Editing a nanobody against Immunity protein 22

The target is bacterial Immunity protein 22.

Target sequence: MASNKQCFLVNIWIGIADENFGNYIDQDRYGDECAFCQDIGQRYDVDTFSVYVAENLVDLDDLIVEIPFSESYEDVLIGKCNEIGLTKANAYISILNEKLEIADKTKDFSGLRFIGTFYYYLPDEWSKNGVI

Starting nanobody, numbered sequentially along the chain: QVQLQESGGGLVQAGGSLRLSCAASERTSNILAMGWYRQAPGKEREFVATIARAGAKLYADSVKGRFTISRDNAKNTVYLQMNSLKPEDTAVYYCAALVRYGRKKTYYWGQGTQVTVSS

Folding the sequences together gives this model.
């Protein structure tokens, strides 16, 4: 119970969404049959789930800046993307606050790759970060 | 510069409800996230809830299940529906926004709105 050192988990996929991506993540329509949900071993909490698909490929920096709380982990995330040769993308998925038991982390997630699980913290110093 | 204007605070009895609003002057496409923090007398400012542009929501454990955050992108406004209010929810509630300018992200705060929950 270290409230002053609280950090949280975020799970991140990045890549180039294929044409089936919308159906792939559609938990509302497919329920337990949702393919993304099957690939991550559980249904996702709509409150902590974030997804974005741009019309065109963008530089990685431009995409990552929009991921929730990315100021906490963007440098490490960019580094991991570079290590696997991922420098441009149009889509991300993020899931906050879940320890996922993904059976195959190296598979294709409808055009996205699972990059990893990262730590983020709440910006309890937003006054200091208000000029970033 | 983004300006944030909170409204909806006030006095309510325990068990009651309040709805806070926060309107932002910046266009919706530049705002990456909006949220709420609160500060009770003698305590540090603490996180309450946030909603990202892409839809992800996050709640503090102390309010999960009782508070609901939502956003109207067309009005550049975030709402906090606070139900089942408790005296310990008494605080000044601050709206916060994360705004992108190119590759730079800047955080803005509102001036706060008082919420008082009487027993």
């Amino acid at each position: 119970m270290a409230s002053n050192k609280q950090c949280f988990l975020v799970n991140i996929w990045i890549g180039i969404a294929d044409e089936n991506f919308g159906n792939y993540i559609d938990q509302d329509r497919y329920g337990d049959e949702c393919a993304f949900c099957q690939d991550i071993g559980q249904r996702y909490d709509v409150d902590t789930f974030s997804v974005y698909v741009a019309e065109n490929l963008v530089d990685l920096d431009d995409l990552i800046v929009e991921i929730p709380f990315s100021e906490s982990y963007e440098d490490v995330l960019i580094g991991k993307c570079n290590e696997i040769g991922l420098t441009k993308a149009n889509a991300y998925i993020s899931i906050l606050n879940e320890k996922l038991e993904i059976a195959d982390k190296t598979k294709d997630f409808s055009g996205l790759r699972f990059i990893g699980t990262f730590y983020y913290y709440l910006p309890d110093e937003w006054s200091k970060n208000g000029v970033i | 510069q983004v300006q944030l204007q909170e409204s909806g605070g006030g006095l309510v009895q325990a068990g009651g409800s309040l709805r806070l609003s926060c309107a932002a002057s910046e266009r919706t496409s530049n705002i990456l996230a909006m949220g709420w923090y609160r500060q009770a007398p003698g305590k540090e400012r603490e996180f309450v809830a946030t909603i990202a542009r892409a839809g992800a929501k996050l709640y503090a454990d102390s309010v999960k299940g009782r508070f609901t955050i939502s956003r109207d992108n067309a009005k550049n406004t975030v709402y906090l529906q606070m139900n089942s209010l408790k005296p310990e929810d008494t605080a000044v509630y601050y709206c916060a926004a994360l705004v992108r300018y190119g590759r730079k992200k800047t955080y803005y705060w509102g001036q706060g709105t008082q919420v008082t929950v009487s027993s």

All structures and binding outcomes here are computed predictions, not measurements.

Variant 1. A52L/R53K changes two neighbours in the binder's CDR2, where A52 rests against target P68 and R53 forms a salt bridge with target E66. Predicted engagement improves, and this variant becomes the template, the design on which further edits are made. L52 reaches target F69 as well as P68, while K53 keeps the salt bridge. Fuller coverage of this nonpolar patch may explain the gain, although neither edit is tested alone.

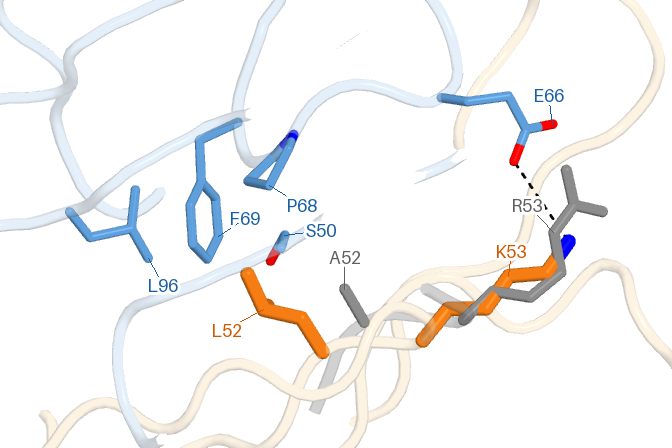
A52L/R53K near target E66, P68 and F69, with old side chains in gray, new ones in orange and target residues in blue. Throughout, dashed lines are the polar contacts of just the one model drawn; some don't hold up in repeat predictions, and the text doesn't count them.

Variant 2. K105G removes a CDR3 side chain that hydrogen-bonds to target S70 and the V65 backbone and pairs with the charge of E71. The edit is predicted to destabilize binding, so the template stands. Glycine makes no lasting contact, and binder R100 turns from target E66 toward S70 and E74. That rearrangement apparently cannot replace the lysine's polar network.

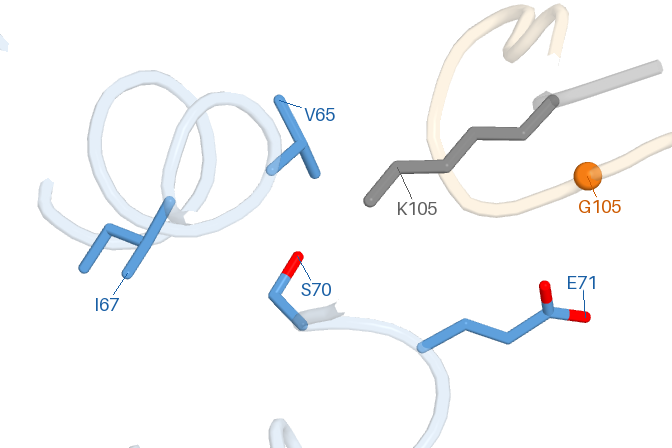
K105G beside target V65, S70 and E71.

Variant 3. A54H enlarges a CDR2 residue that lies against target S50. Modelled affinity climbs, and the edit joins the template. The histidine nestles against target Y52 and Y92 and hydrogen-bonds to E66. A ring with polar nitrogens probably suits this site because it can satisfy both the aromatic neighbours and the carboxylate.

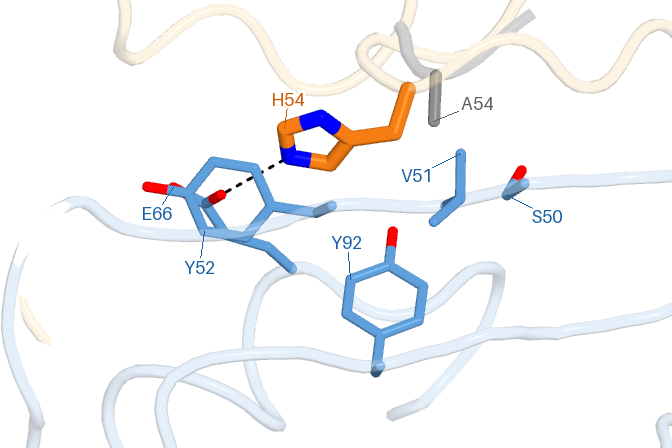
A54H among target S50, Y52, E66 and Y92.

Variant 4. Y59H replaces a CDR2 tyrosine that only grazes target D47. Predicted engagement is comparable to that of the template, which is kept. H59 has no persistent partner on the target, suggesting that this position is too peripheral for the exchange to matter.

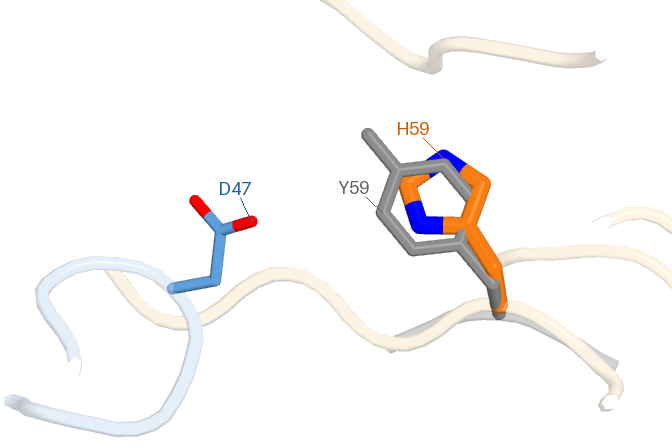
Y59H near target D47.

Variant 5. R103Y replaces a CDR3 arginine that forms a salt bridge with target D61. The computed verdict is neutral for binding, and R103 stays. The tyrosine lies against target D61 and D62 and hydrogen-bonds to the latter. These contacts may roughly repay the loss of the charge pair.

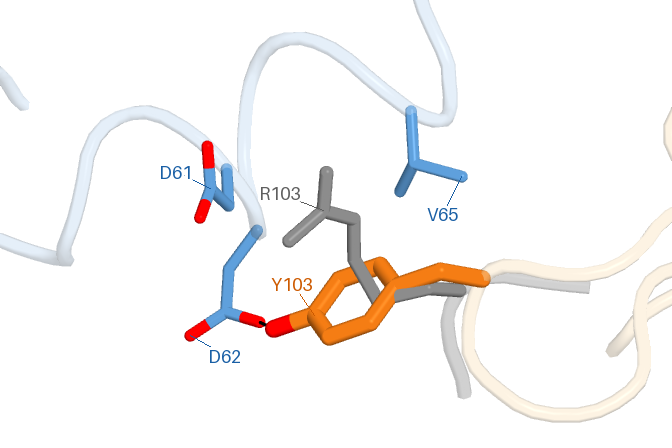
R103Y beside target D61, D62 and V65.

Variant 6. K53P replaces the CDR2 lysine that lies along target E66 and pairs with its charge. Predicted affinity rises, and proline enters the template. P53 fits against target E66 and P68, and its backbone hydrogen-bonds to S50, while binder H54 now also presses on E66. Proline restricts backbone motion, so it may favor a loop shape worth more than the salt bridge.

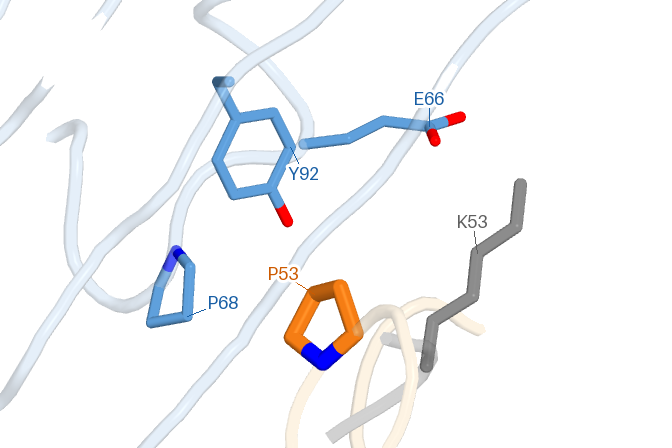
K53P near target E66, P68 and Y92.

Variant 7. K105V/Y107D alters two CDR3 residues. K105 engages target V65, S70 and E71, while Y107 hydrogen-bonds to E71 and touches P123. Predicted engagement falls far below that of the template, and neither edit is kept. The binder cannot be placed reliably, so no new contacts can be assigned. Removing a positive charge and adding a negative one near E71 is a plausible cause, but the pair does not reveal each edit's share.

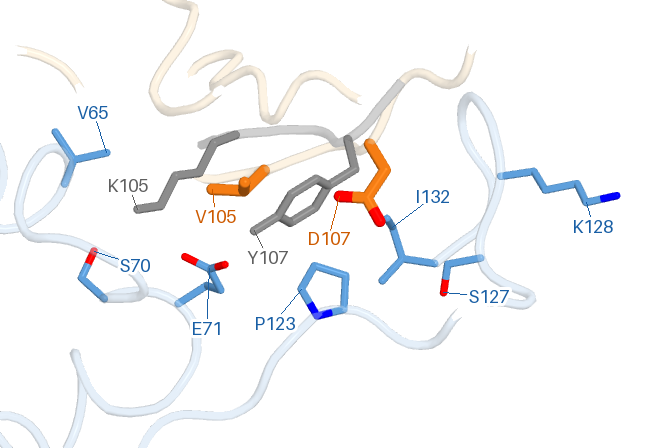
K105V/Y107D laid onto the earlier design's pose, near target V65, S70, E71 and P123.

Variant 8. L52S/Y107D changes the leucine covering target P68 and F69, along with the tyrosine contacting target E71 and P123. The pair is predicted to be strongly destabilizing and is dropped. The binder shifts, with S52 touching only P68, D107 meeting target S127, and P53 losing its hydrogen bond to target S50. Shrinking side chains in two loops may loosen the fit, though either edit could dominate.

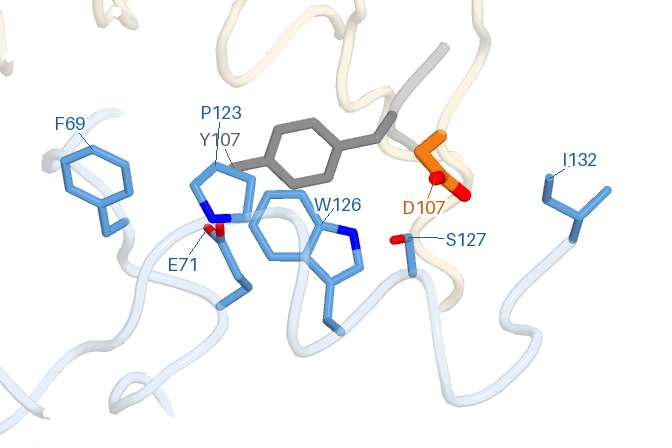
Y107D near target E71, P123, W126 and S127.

Variant 9. K105H again replaces the lysine that bonds to target V65, S70 and E71. Expected affinity drops sharply, and the template is unchanged. Histidine merely rests on E71, the binder moves, and its R100 loses salt bridges to target D62 and E66. Together with the glycine result, this suggests that the site rewards lysine's reach and positive charge, which a shorter, mostly neutral ring cannot supply.

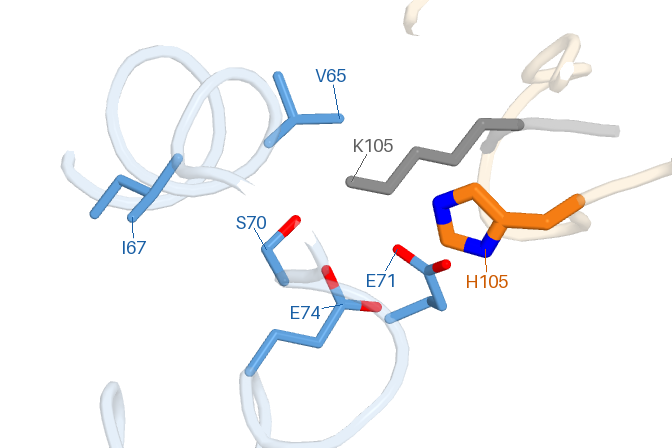
K105H beside target V65, S70, E71 and E74.

Variant 10. L32N puts a polar amide in place of a CDR1 leucine that leans on target E66. Predicted engagement is reduced, so the template keeps leucine. N32 only brushes target V65, and the salt bridge from binder R100 to target D62 disappears. In this pose, asparagine seems to surrender packing without finding a hydrogen bond in return.

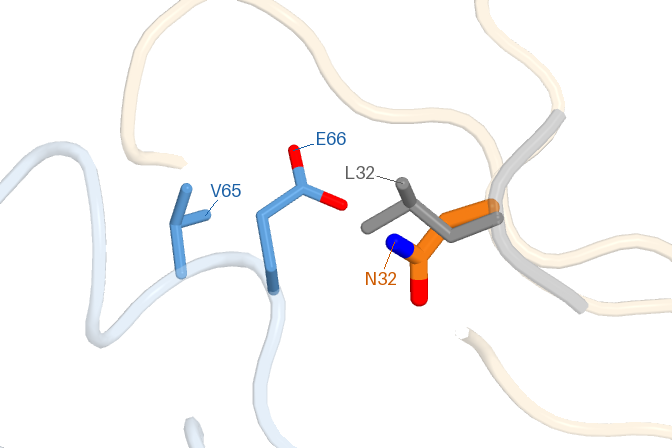
L32N near target V65 and E66.

Variant 11. Y107D, now alone, replaces the tyrosine that hydrogen-bonds to target E71 and lies against P123. The computed effect is strongly destabilizing, and the edit is discarded. D107 and binder L98 both touch target W126, but the tyrosine's contacts are gone. A short carboxylate is probably a poor match for these nonpolar and acidic surroundings. This edit alone could therefore account for the large losses in variants 7 and 8.

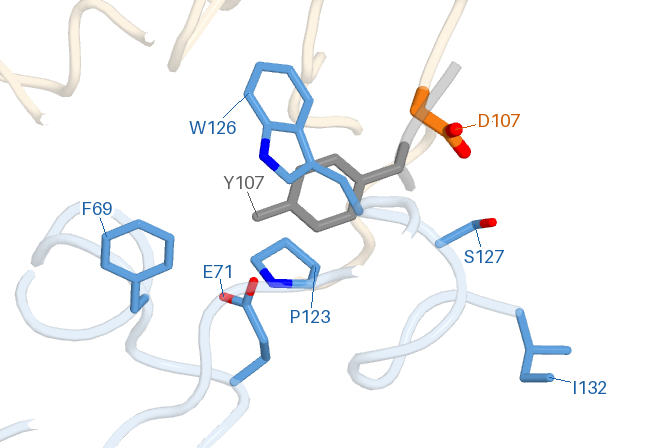
Y107D among target F69, E71, P123 and W126.

Variant 12. P53K/Y107D exchanges the proline contacting target S50, E66 and P68, and the tyrosine contacting target E71 and P123. Modelled affinity declines, and the template stays. K53 recovers its salt bridge with E66, while D107 hardly reaches target E125. Losing the tyrosine is likely the main cost. The contacts do not explain why the decline is milder than with Y107D alone.

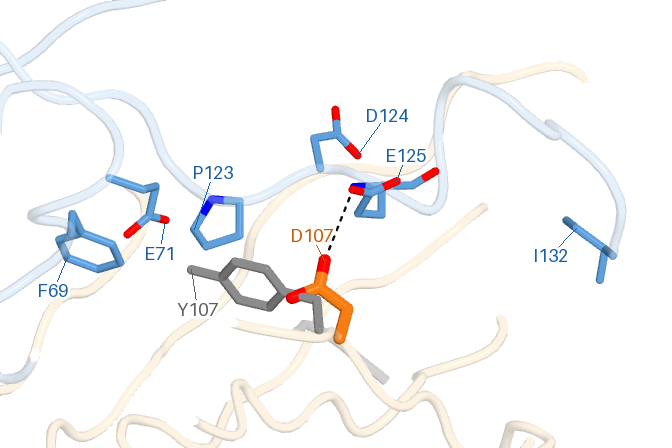
Y107D near target E71, P123 and E125.

Variant 13. L32N/L52S replaces two binder leucines, the first against target E66 and the second against P68 and F69. Predicted engagement improves, and both edits pass into the template. The binder settles into a different pose, where N32 hydrogen-bonds to the backbone of target V65 and S52 touches P68. Binder T50, A56 and L58 gain contacts with target F69, P68 and Y120, respectively, while P53 loses its bond to S50. Since L32N alone is unfavorable, the smaller residue at 52 may allow a shift that gives asparagine a partner. L52S is not tested alone, so that cooperation remains an inference.

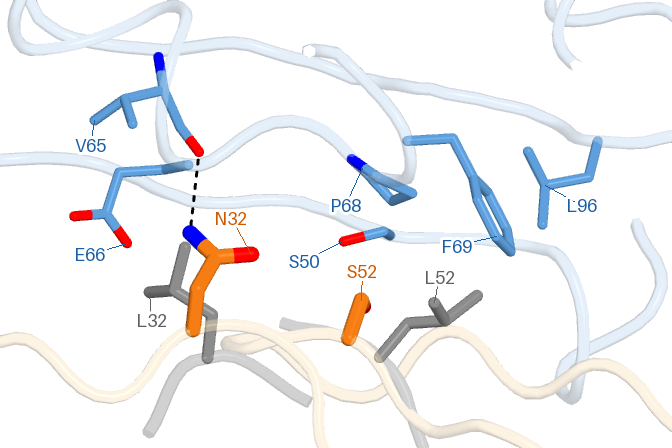
L32N/L52S beside target V65, E66, P68 and F69.

Variant 14. L98D/R103S changes two CDR3 residues. In the current template, L98 skims target E71, while R103 lies on target E74 and forms a salt bridge with D75. The predicted verdict is strongly destabilizing, and neither edit is retained. D98 finds no stable contact, S103 touches target D61, and binder R100 trades its salt bridge with E74 for one with E66. Both edits make the loop less positive against an acidic surface, a likely cause that cannot be pinned on either one.

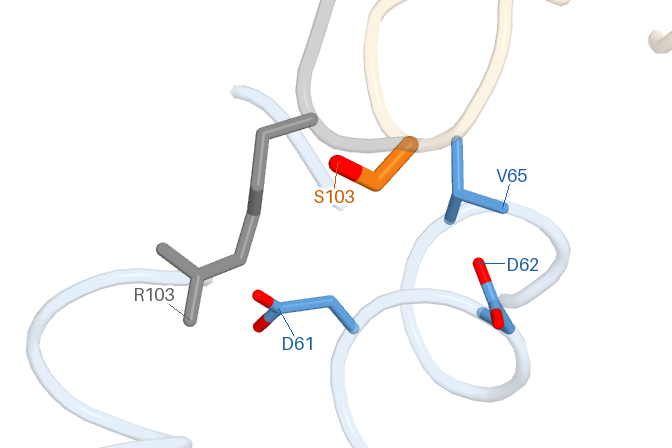
R103S near target D61, D62 and V65, with the old binder laid onto the new pose.

Variant 15. P53E/H54F alters a proline now in only faint contact with target E66, and the histidine that touches target Y52 and Y92 and hydrogen-bonds to E66. Predicted affinity falls steeply, leaving the template in place. No dependable pose emerges, so contacts cannot explain the result. Glutamate might be repelled by E66 or relax the loop, and phenylalanine cannot form the histidine's hydrogen bond.

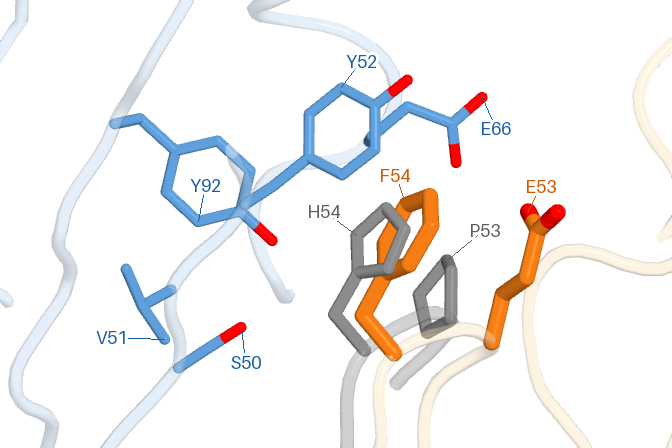
P53E/H54F with target S50, Y52, E66 and Y92.

Variant 16. H54F alone replaces the histidine held against target Y52 and Y92 and bonded to E66. The edit is computed to destabilize binding and is not adopted. Phenylalanine touches all three residues but makes no hydrogen bond, and binder L58 loses contact with target Y120. Histidine's polarity thus appears to matter alongside its shape. The larger loss in variant 15 suggests that P53E carries a further cost.

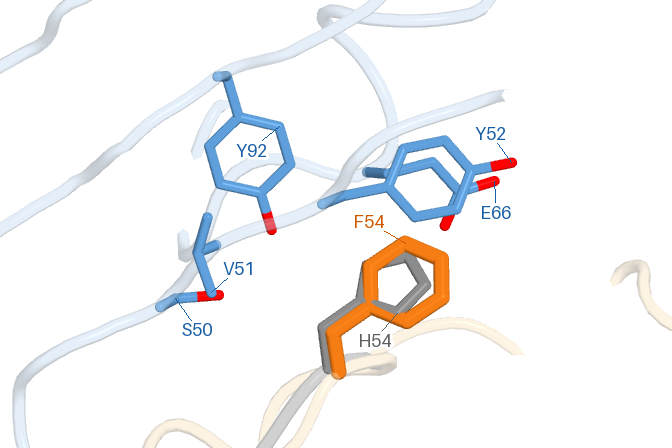
H54F among target Y52, E66 and Y92.

The best design overall is variant 13, which carries L32N/A52S/R53P/A54H relative to the start. It is predicted to bind far better than the starting nanobody, and its interface is modelled with confidence.

Final sequence: QVQLQESGGGLVQAGGSLRLSCAASERTSNINAMGWYRQAPGKEREFVATISPHGAKLYADSVKGRFTISRDNAKNTVYLQMNSLKPEDTAVYYCAALVRYGRKKTYYWGQGTQVTVSS

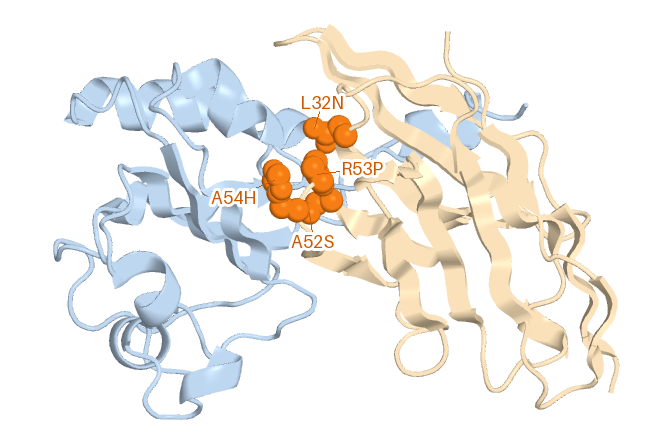
The whole final complex, with the target in pale blue, the binder in pale orange and side chains that differ from the start as orange spheres.

The predictions favor a binder that meets this target's acidic surface with a positively charged CDR3. In the final model, binder R100 and R103 pair with target E74 and D75, and K105 lies against E71. Lysine at 105 and tyrosine at 107 outperform every replacement tried, although those comparisons precede the final pose. Large aromatic side chains at binder positions 37, 107 and 109 gather around target W126, while binder F47 covers L122.

In CDR2, the predictions favor a ring that can hydrogen-bond at 54, facing target Y52, Y92 and E66, with proline before it. A small serine at 52 is favored together with asparagine at 32 in CDR1, leaving binder T50, S52, A56 and L58 to share the P68 and F69 patch. The changes to avoid are asparagine at 32 while 52 remains leucine, a purely nonpolar ring at 54, loss of the lysine at 105, and aspartate at 107. Acidic residues at 53 and 98 are also suspect, though each is tried only alongside another edit.